The target is a helicase from Gordonia soli.

Target sequence: MRELEARATEAALAGKRVAWFAPTLEIAARSLDEILDHLRASQVVRIRRSTSPRVEVIGGGSIAFASTRNPDAERGRSYDVACIDRADLIDEGRKRSIRFTVMAGEVHERRVAA

Starting nanobody, numbered sequentially along the chain: QVQLVESGGGLVQAGDSLRLSCAASGRTDRLSYMAWFRQAPGKEREFVAAINWSDGSTYYADSVRGRFTISKDNAKNTVNLRMNSLKSEDTAIYYCAASIGLTVDDLEDDDLYYYWGQGTQVTVSS

Folding the sequences together gives this model.
């Protein structure tokens, strides 16, 4: 499992609310699939597929998946950890807006070439 | 990952029976429910039937209860939908779907099914 996916998974299994941002939801779905392939059935509570896909795991944690192109979809939600995939494709103003959605302030990034 | 492939669709006459199959492959050990949904032209996708992957309990939409039977074949990792007494209003694309995790709070909510097949057309002529 790739490093950013492992970090998001570890945080969610520790009970944290994780937000995963990617340029499109199609790109985010690749990371969701990878995470699901490494979880046991007993670790997953439910998966929601809606316009804001979310994996809920045992212990109260979750990973919510969102597009950086529509950050307003996350307005009014708070998270403990943010993971930003392909962060080098996002202007700094948009990254700042995403950082403001994260309560308690862990942010982890991955560039396209990684 | 889980892949779902539907088969068995076709053109039939009202009153006929038809059997759909959904083959599941991949990490099927995590599945909790498998279900059939259908979508008629110009309508929203609707729930048809579901089966609990582990204990085999079945659930049906009111519109098909008594006419359709969902079942699973553990040896083949397949779920089947036997459709009896077909009506023209049963005409639709039928989709196989699967949920994962410990619970599904509302079996009729297509948002809670993560894996989907490509669908198979059922057409019922009068």
């Amino acid at each position: 499992m790739r490093e950013l996916e492992a970090r998001a998974t570890e945080a969610a299994l520790a009970g944290k609310r994780v937000a995963w941002f990617a340029p499109t939801l199609e790109i985010a779905a690749r990371s969701l699939d990878e995470i699901l392939d490494h979880l046991r059935a007993s670790q997953v509570v439910r998966i929601r597929r809606s316009t804001s896909p979310r994996v809920e795991v045992i212990g109260g944690g979750s990973i919510a998946f969102a597009s950086t192109r529509n950050p307003d979809a996350e307005r009014g939600r708070s998270y403990d950890v943010a993971c930003i995939d392909r962060a080098d494709l996002i202007d700094e103003g948009r990254k700042r807006s995403i950082r403001f959605t994260v309560m308690a302030g862990e942010v982890h990034e991955r560039r396209v070439a990684a | 990952q889980v892949q779902l492939v539907e088969s068995g669709g076709g053109l039939v006459q009202a009153g006929d029976s038809l059997r759909l199959s959904c083959a599941a492959s991949g990490r099927t050990d995590r599945l909790s429910y498998m279900a059939w949904f259908r979508q008629a032209p110009g309508k929203e996708r609707e729930f048809v039937a579901a089966i609990n992957w582990s204990d085999g309990s079945t659930y049906y939409a009111d519109s098909v209860r008594g006419r359709f039977t969902i079942s699973k074949d553990n040896a083949k990792n397949t779920v089947n939908l036997r459709m009896n007494s077909l009506k023209s209003e049963d005409t639709a694309i039928y989709y196989c779907a699967a949920s994962i995790g410990l619970t599904v709070d509302d079996l009729e909510d297509d948002d809670l099914y993560y894996y989907w097949g490509q669908g198979t057309q059922v057409t019922v002529s009068s």

Every structure and binding outcome here is a computer prediction, not a measurement.

## Step 1: Positions 30 and 101

We begin with Arg30Ile/Gly101Ser in the binder, and predicted affinity decreases sharply. Arg30, in CDR1, originally forms a salt bridge with target Asp37 and a hydrogen bond to the backbone of target Leu36. Gly101, in CDR3, grazes target Ala41, Val44 and Val45. The variant has no reliable pose, and either substitution could be responsible. The starting design remains the current lead.

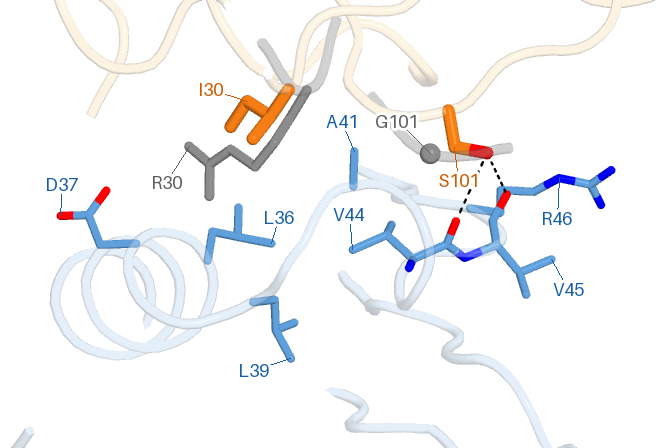
Arg30Ile/Gly101Ser near target Leu36, Asp37 and Val44, with old side chains in gray, new ones in orange and target residues in blue. Each close-up shows one of several predicted models, with close polar atoms joined by dashes; the text counts only contacts that most of the models share.

## Step 2: Positions 111 and 114

Asp111His/Tyr114Met brings a large decrease in predicted affinity. In the current lead, Asp111 hydrogen-bonds to the backbone of target Arg49 and Ser50. Binder Tyr114 rests against target Leu32, Leu36, Ile47 and Arg49, and hydrogen-bonds to target Asp33. Flexible methionine may be a poor substitute for that broad ring, though the variant cannot be placed with confidence.

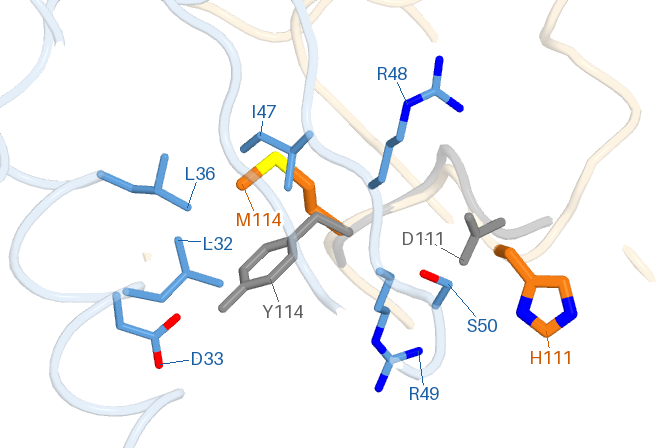
Asp111His/Tyr114Met laid onto the earlier pose, near target Leu32, Ile47, Arg49 and Ser50.

## Step 3: Positions 33 and 103

With Tyr33His/Thr103Ala, predicted affinity increases. Binder position 33 makes no lasting contact before or after. Ala103 keeps threonine's backbone hydrogen bond to target Val45 and adds packing against Val45 and Arg46, so a smaller side chain may sit better along this strand. Meanwhile, binder Arg30 trades its salt bridge with target Asp37 for a hydrogen bond to the backbone of target Leu39. We cannot divide the credit, and both substitutions enter the current lead.

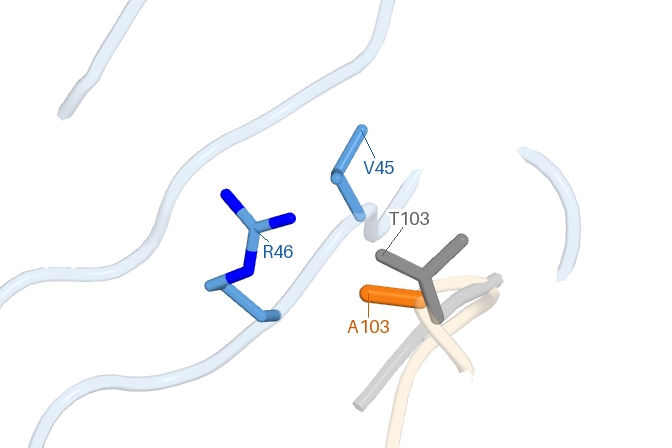
Thr103Ala beside target Val45 and Arg46.

## Step 4: Positions 30 and 112

Arg30Ile/Leu112Glu leaves predicted affinity about the same. Ile30 gives up arginine's hydrogen bonds to the backbone of target Leu36 and Leu39, and leans on target Ala41 and Val44. Binder Arg27 takes over those bonds but loses its salt bridge to target Asp37.

Where Leu112 made only glancing contact, Glu112 pairs with target Arg48. Binder Asp105 also gains a bridge to that arginine, while binder Asp111 loses its own. Gains and losses appear to cancel, and we keep the current lead.

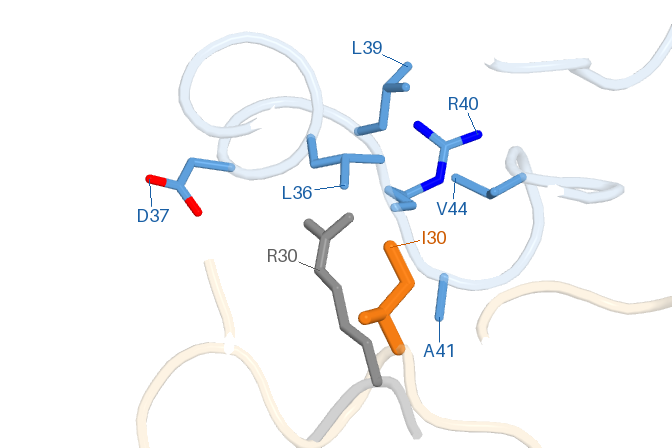
Arg30Ile near target Leu36, Leu39, Ala41 and Val44.

## Step 5: Positions 30, 111 and 113

Next comes Arg30Lys/Asp111Trp/Tyr113Trp, and predicted affinity decreases steeply. In the current lead, Asp111 has a salt bridge to target Arg48, which tryptophan cannot form. Lysine keeps the charge of Arg30 but offers fewer hydrogen bond donors, and Tyr113 only brushes target Arg49. Losing the aspartate is a plausible cause, but there is no dependable pose to check.

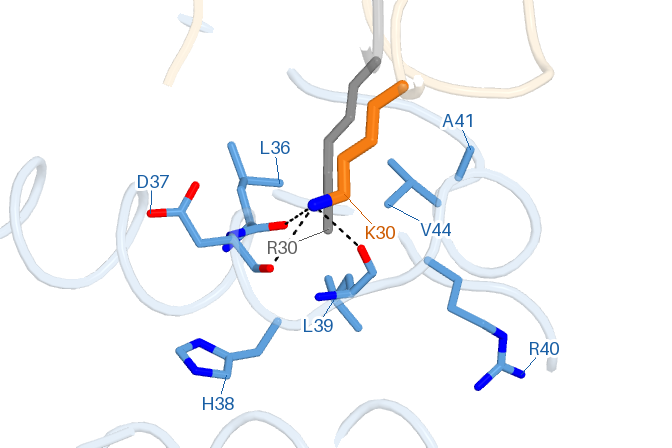
Arg30Lys near target Leu36, Asp37 and Leu39.

## Step 6: Positions 101 and 115

For Gly101Ser/Tyr115His, predicted affinity decreases greatly. Gly101 lightly touches target Val44 and Val45, while Tyr115 hydrogen-bonds to target Asp33. Serine may crowd the target, and the shorter histidine may not reach the aspartate. The modelled complex is too uncertain to decide between these ideas.

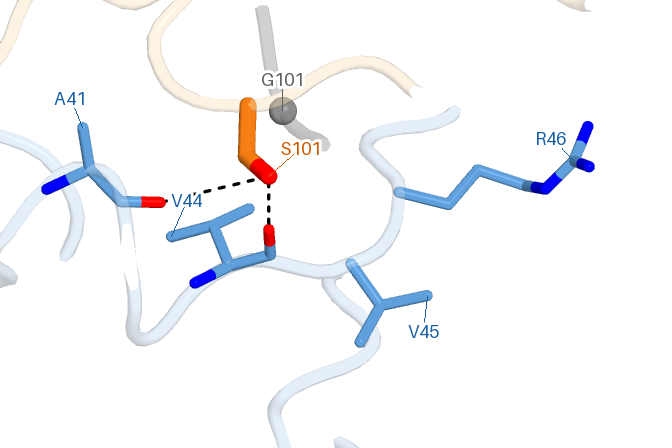
Gly101Ser beside target Ala41, Val44, Val45 and Arg46.

## Step 7: Positions 30, 101 and 112

Combining Arg30Ile/Gly101Ser/Leu112Glu gives a large decrease in predicted affinity, with no trustworthy pose. Compare step 4, which differs only in keeping Gly101 and holds level. Here, then, we can attribute the loss to serine. The next two binder residues, Leu102 and Ala103, pair their backbones with the target, and glycine probably supplies the room or the backbone angles this requires.

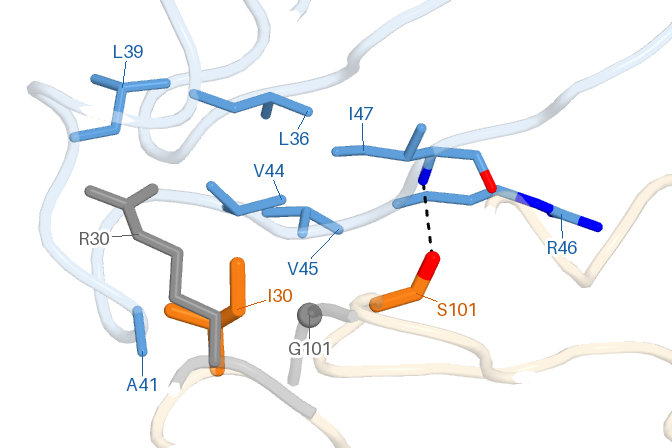
Arg30Ile/Gly101Ser near target Leu36, Ala41, Val44 and Val45.

## Step 8: Positions 102 and 115

After Leu102Trp/Tyr115Asn, predicted affinity decreases markedly. Leu102 lies against target Ser42 and makes backbone hydrogen bonds with target Val44 and Val45. A bulky tryptophan might disturb that pairing, while asparagine may be too short to keep the bond from Tyr115 to target Asp33. No convincing complex emerges to separate the effects.

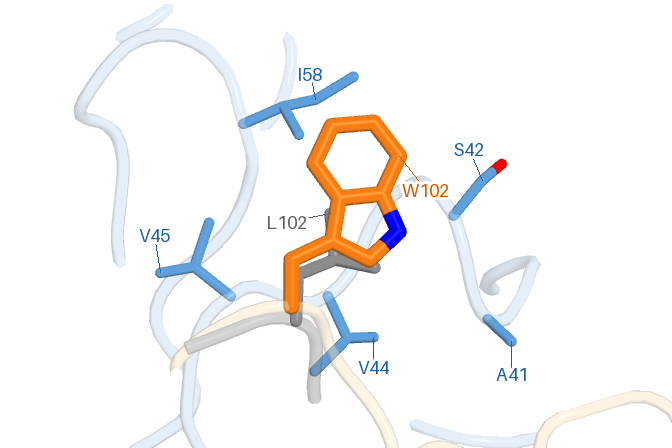
Leu102Trp near target Ser42, Val44, Val45 and Ile58.

## Step 9: Positions 112 and 114

Now take Leu112Ile/Tyr114Ser: predicted affinity decreases by a wide margin. Leu112 hardly meets the target, whereas Tyr114 in the current lead nestles among target Leu32, Ile47, Arg49 and Pro53. Small, polar serine would leave much of that surface uncovered. That makes it the likelier cause, although the variant's placement is unresolved.

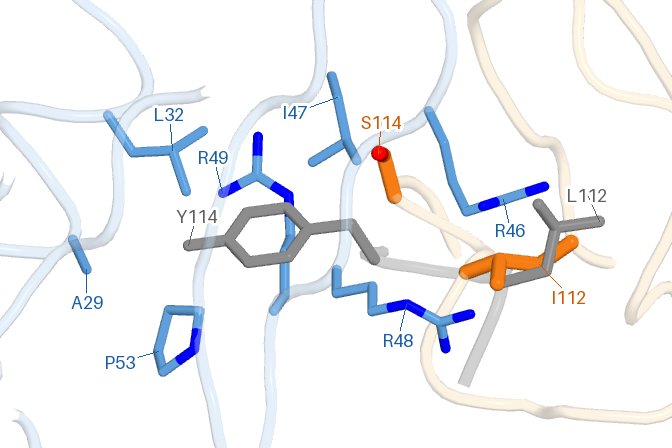
Leu112Ile/Tyr114Ser near target Leu32, Arg46, Ile47, Arg49 and Pro53.

## Step 10: Positions 30, 34 and 112

Arg30Ile/Met34Ile/Leu112Glu increases predicted affinity and becomes the current lead. Ile30 settles against target Ala41, and binder Arg27 again inherits the bonds to the backbone of target Leu36 and Leu39. Glu112 replaces binder Asp111 as a salt bridge partner for target Arg48.

Only Met34Ile distinguishes this variant from step 4, so it earns the credit in this background. Yet neither residue at 34 holds a contact with the target, so the contacts do not explain the gain. Isoleucine might support CDR1 from within the nanobody.

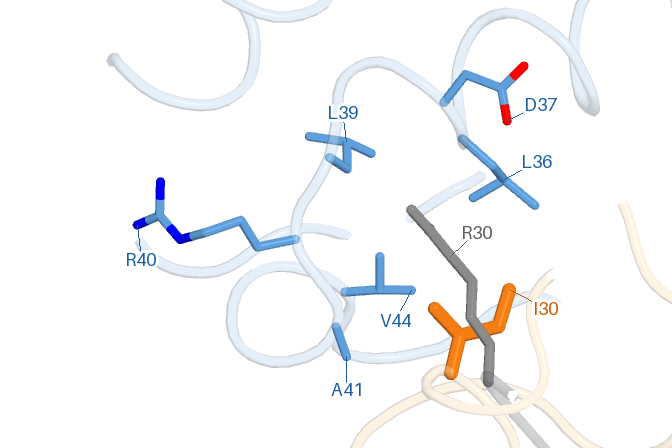
Arg30Ile beside target Leu36, Leu39 and Ala41.

## Step 11: Positions 109 and 114

With Asp109Leu/Tyr114Leu, we see predicted affinity decrease sharply, and the pose becomes uncertain. Asp109 just reaches target Arg48, so leucine removes a negative charge near a positive one. At 114, leucine is hydrophobic but lacks the flat ring that lies against target Leu32, Ile47, Arg49 and Pro53. Hydrophobicity alone may not be enough there.

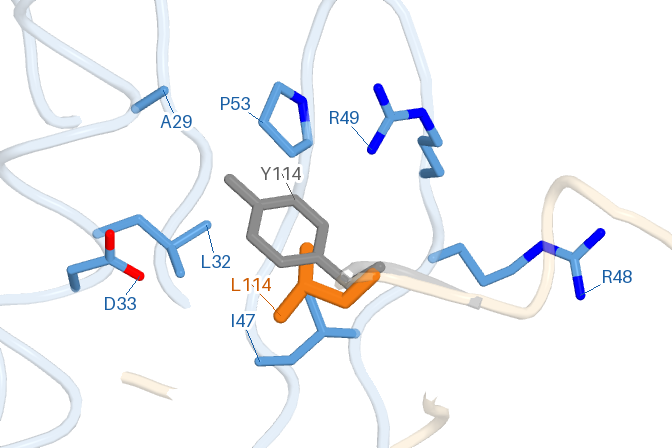
Tyr114Leu laid onto the earlier pose, near target Leu32, Ile47, Arg49 and Pro53.

## Step 12: Positions 27, 29 and 101

Arg27Trp/Asp29Leu/Gly101Leu produces a steep decrease in predicted affinity. Tryptophan is unlikely to reproduce the hydrogen bonds from Arg27 to the target backbone, while Asp29 only skims target Ala41. Leucine also adds bulk at 101, where even serine is poorly tolerated. Without a reliable structure, we cannot apportion the loss.

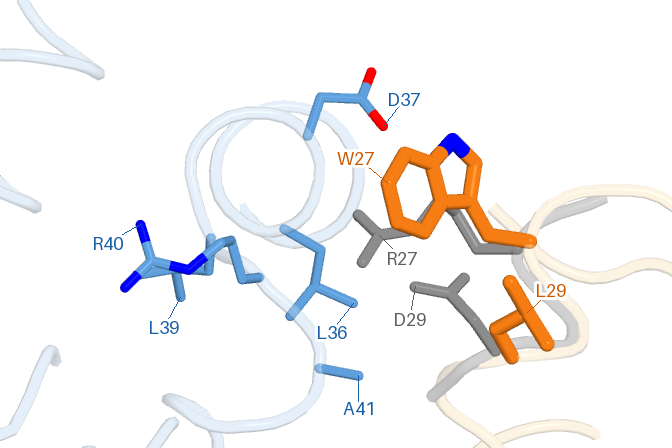
Arg27Trp/Asp29Leu overlaid on the earlier pose, near target Leu36, Asp37, Leu39 and Ala41.

## Step 13: Positions 30 and 114

On making Ile30Pro/Tyr114Phe, predicted affinity decreases heavily, and no clear binding arrangement remains. Ile30 sits against target Ala41, and proline could reshape its loop. Phenylalanine keeps the ring of Tyr114 and removes only the hydroxyl. In the current lead, that tyrosine's hydrogen bond to target Arg49 uses its backbone, so the contacts show no obvious need for the hydroxyl. Either substitution could be the cause.

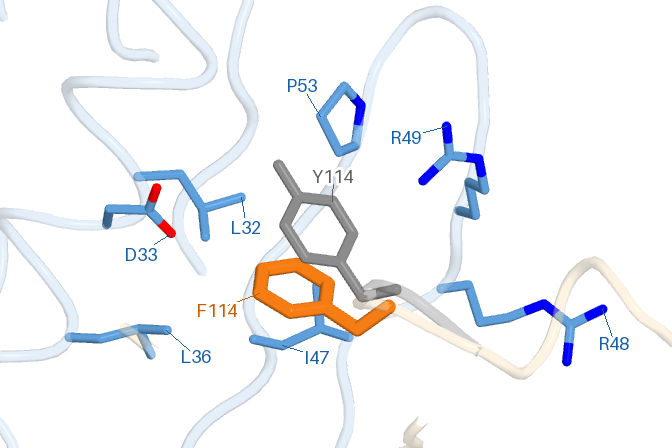
Tyr114Phe laid onto the earlier pose, near target Leu32, Asp33, Ile47 and Arg49.

## Step 14: Positions 103, 112 and 114

Ala103Pro/Glu112Gln/Tyr114Phe decreases predicted affinity drastically. Ala103 shares a backbone hydrogen bond with target Val45, and proline, lacking an amide hydrogen, suits strand pairing poorly. Glutamine removes the charge that Glu112 offers target Arg48. The pose is unreliable, and again we cannot judge phenylalanine on its own.

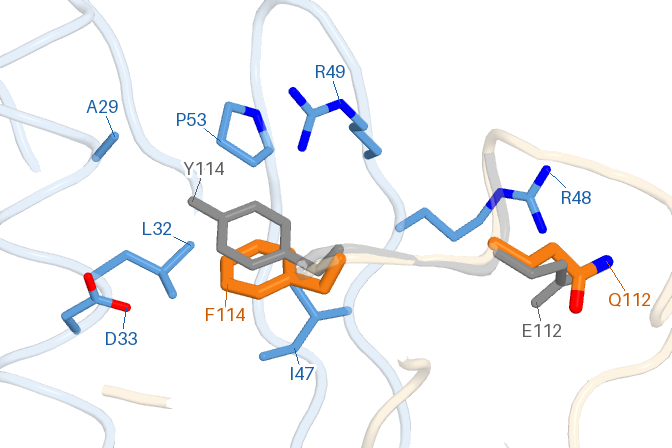
Glu112Gln/Tyr114Phe overlaid on the earlier pose, near target Ile47, Arg48 and Arg49.

## Step 15: Positions 105 and 114

For Asp105Glu/Tyr114Arg, the result is a large decrease in predicted affinity, with no credible pose. Asp105 forms a salt bridge with target Arg46, and glutamate preserves the charge while lengthening the side chain. Arginine at 114 seems more disruptive, because it replaces a well-packed ring with a positive charge beside target Arg49.

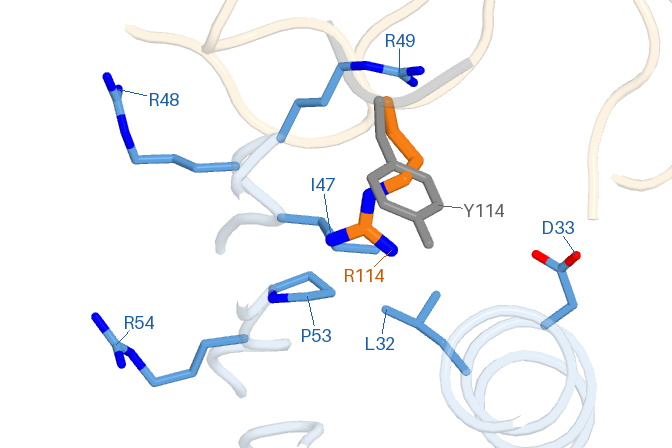
Tyr114Arg laid onto the earlier pose, near target Leu32, Ile47, Arg49 and Pro53.

## Step 16: Positions 31 and 112

With Leu31Ile/Glu112Trp, predicted affinity increases, and both substitutions join the current lead. Binder position 31 has no persistent contact in either form. Trp112 gives up glutamate's salt bridge and lies against target Arg46 and Arg48, whose long side chains and flat charged ends suit an aromatic ring. Binder Asp111 regains its bridge to target Arg48, and Ala103 its packing against target Val45. Adding packing while retaining charge pairing may explain the gain, though Leu31Ile could contribute.

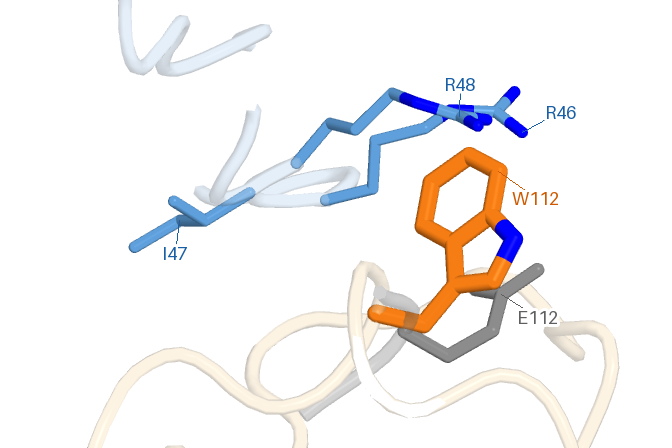
Glu112Trp beside target Arg46, Ile47 and Arg48.

## What the predictions favor

The step 16 variant ranks best in the series, with predicted affinity far above the start and a confidently modelled interface. It carries Arg30Ile/Leu31Ile/Tyr33His/Met34Ile/Thr103Ala/Leu112Trp.

Its sequence is: QVQLVESGGGLVQAGDSLRLSCAASGRTDIISHIAWFRQAPGKEREFVAAINWSDGSTYYADSVRGRFTISKDNAKNTVNLRMNSLKSEDTAIYYCAASIGLAVDDLEDDDWYYYWGQGTQVTVSS

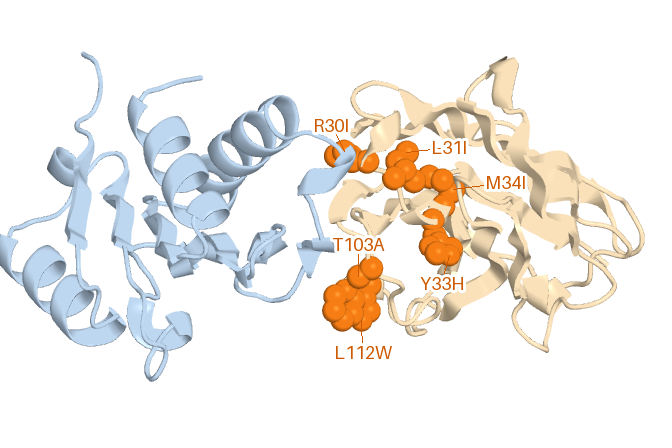
The whole final complex, with the target in pale blue, the binder in pale orange and side chains that differ from the start as orange spheres.

So what does this target want? The predictions favor a CDR3 that pairs its backbone with target Val44 and Val45, using binder Leu102 and a small Ala103, preceded by Gly101. They favor meeting target Arg46 and Arg48 with an aromatic residue at binder position 112, while binder Asp109 and Asp111 balance the charge of Arg48. Binder Tyr114 covers the patch around target Leu32 and Ile47, helped by binder Ile100, and binder Tyr115 reaches target Asp33 and Leu36.

In CDR1, the favored arrangement has Arg27 donating hydrogen bonds to the backbone at the end of the target helix, Ile30 against target Ala41, and Ile34 apparently helping indirectly.

The clearest thing to avoid is a side chain at binder position 101. Every variant replacing Tyr114, Tyr115 or Asp111, or introducing proline at 30 or 103, also has much lower predicted affinity. Those substitutions always come with others, so the evidence is less direct, but the predictions favor keeping both tyrosines and the aspartate, and leaving proline out of those two positions.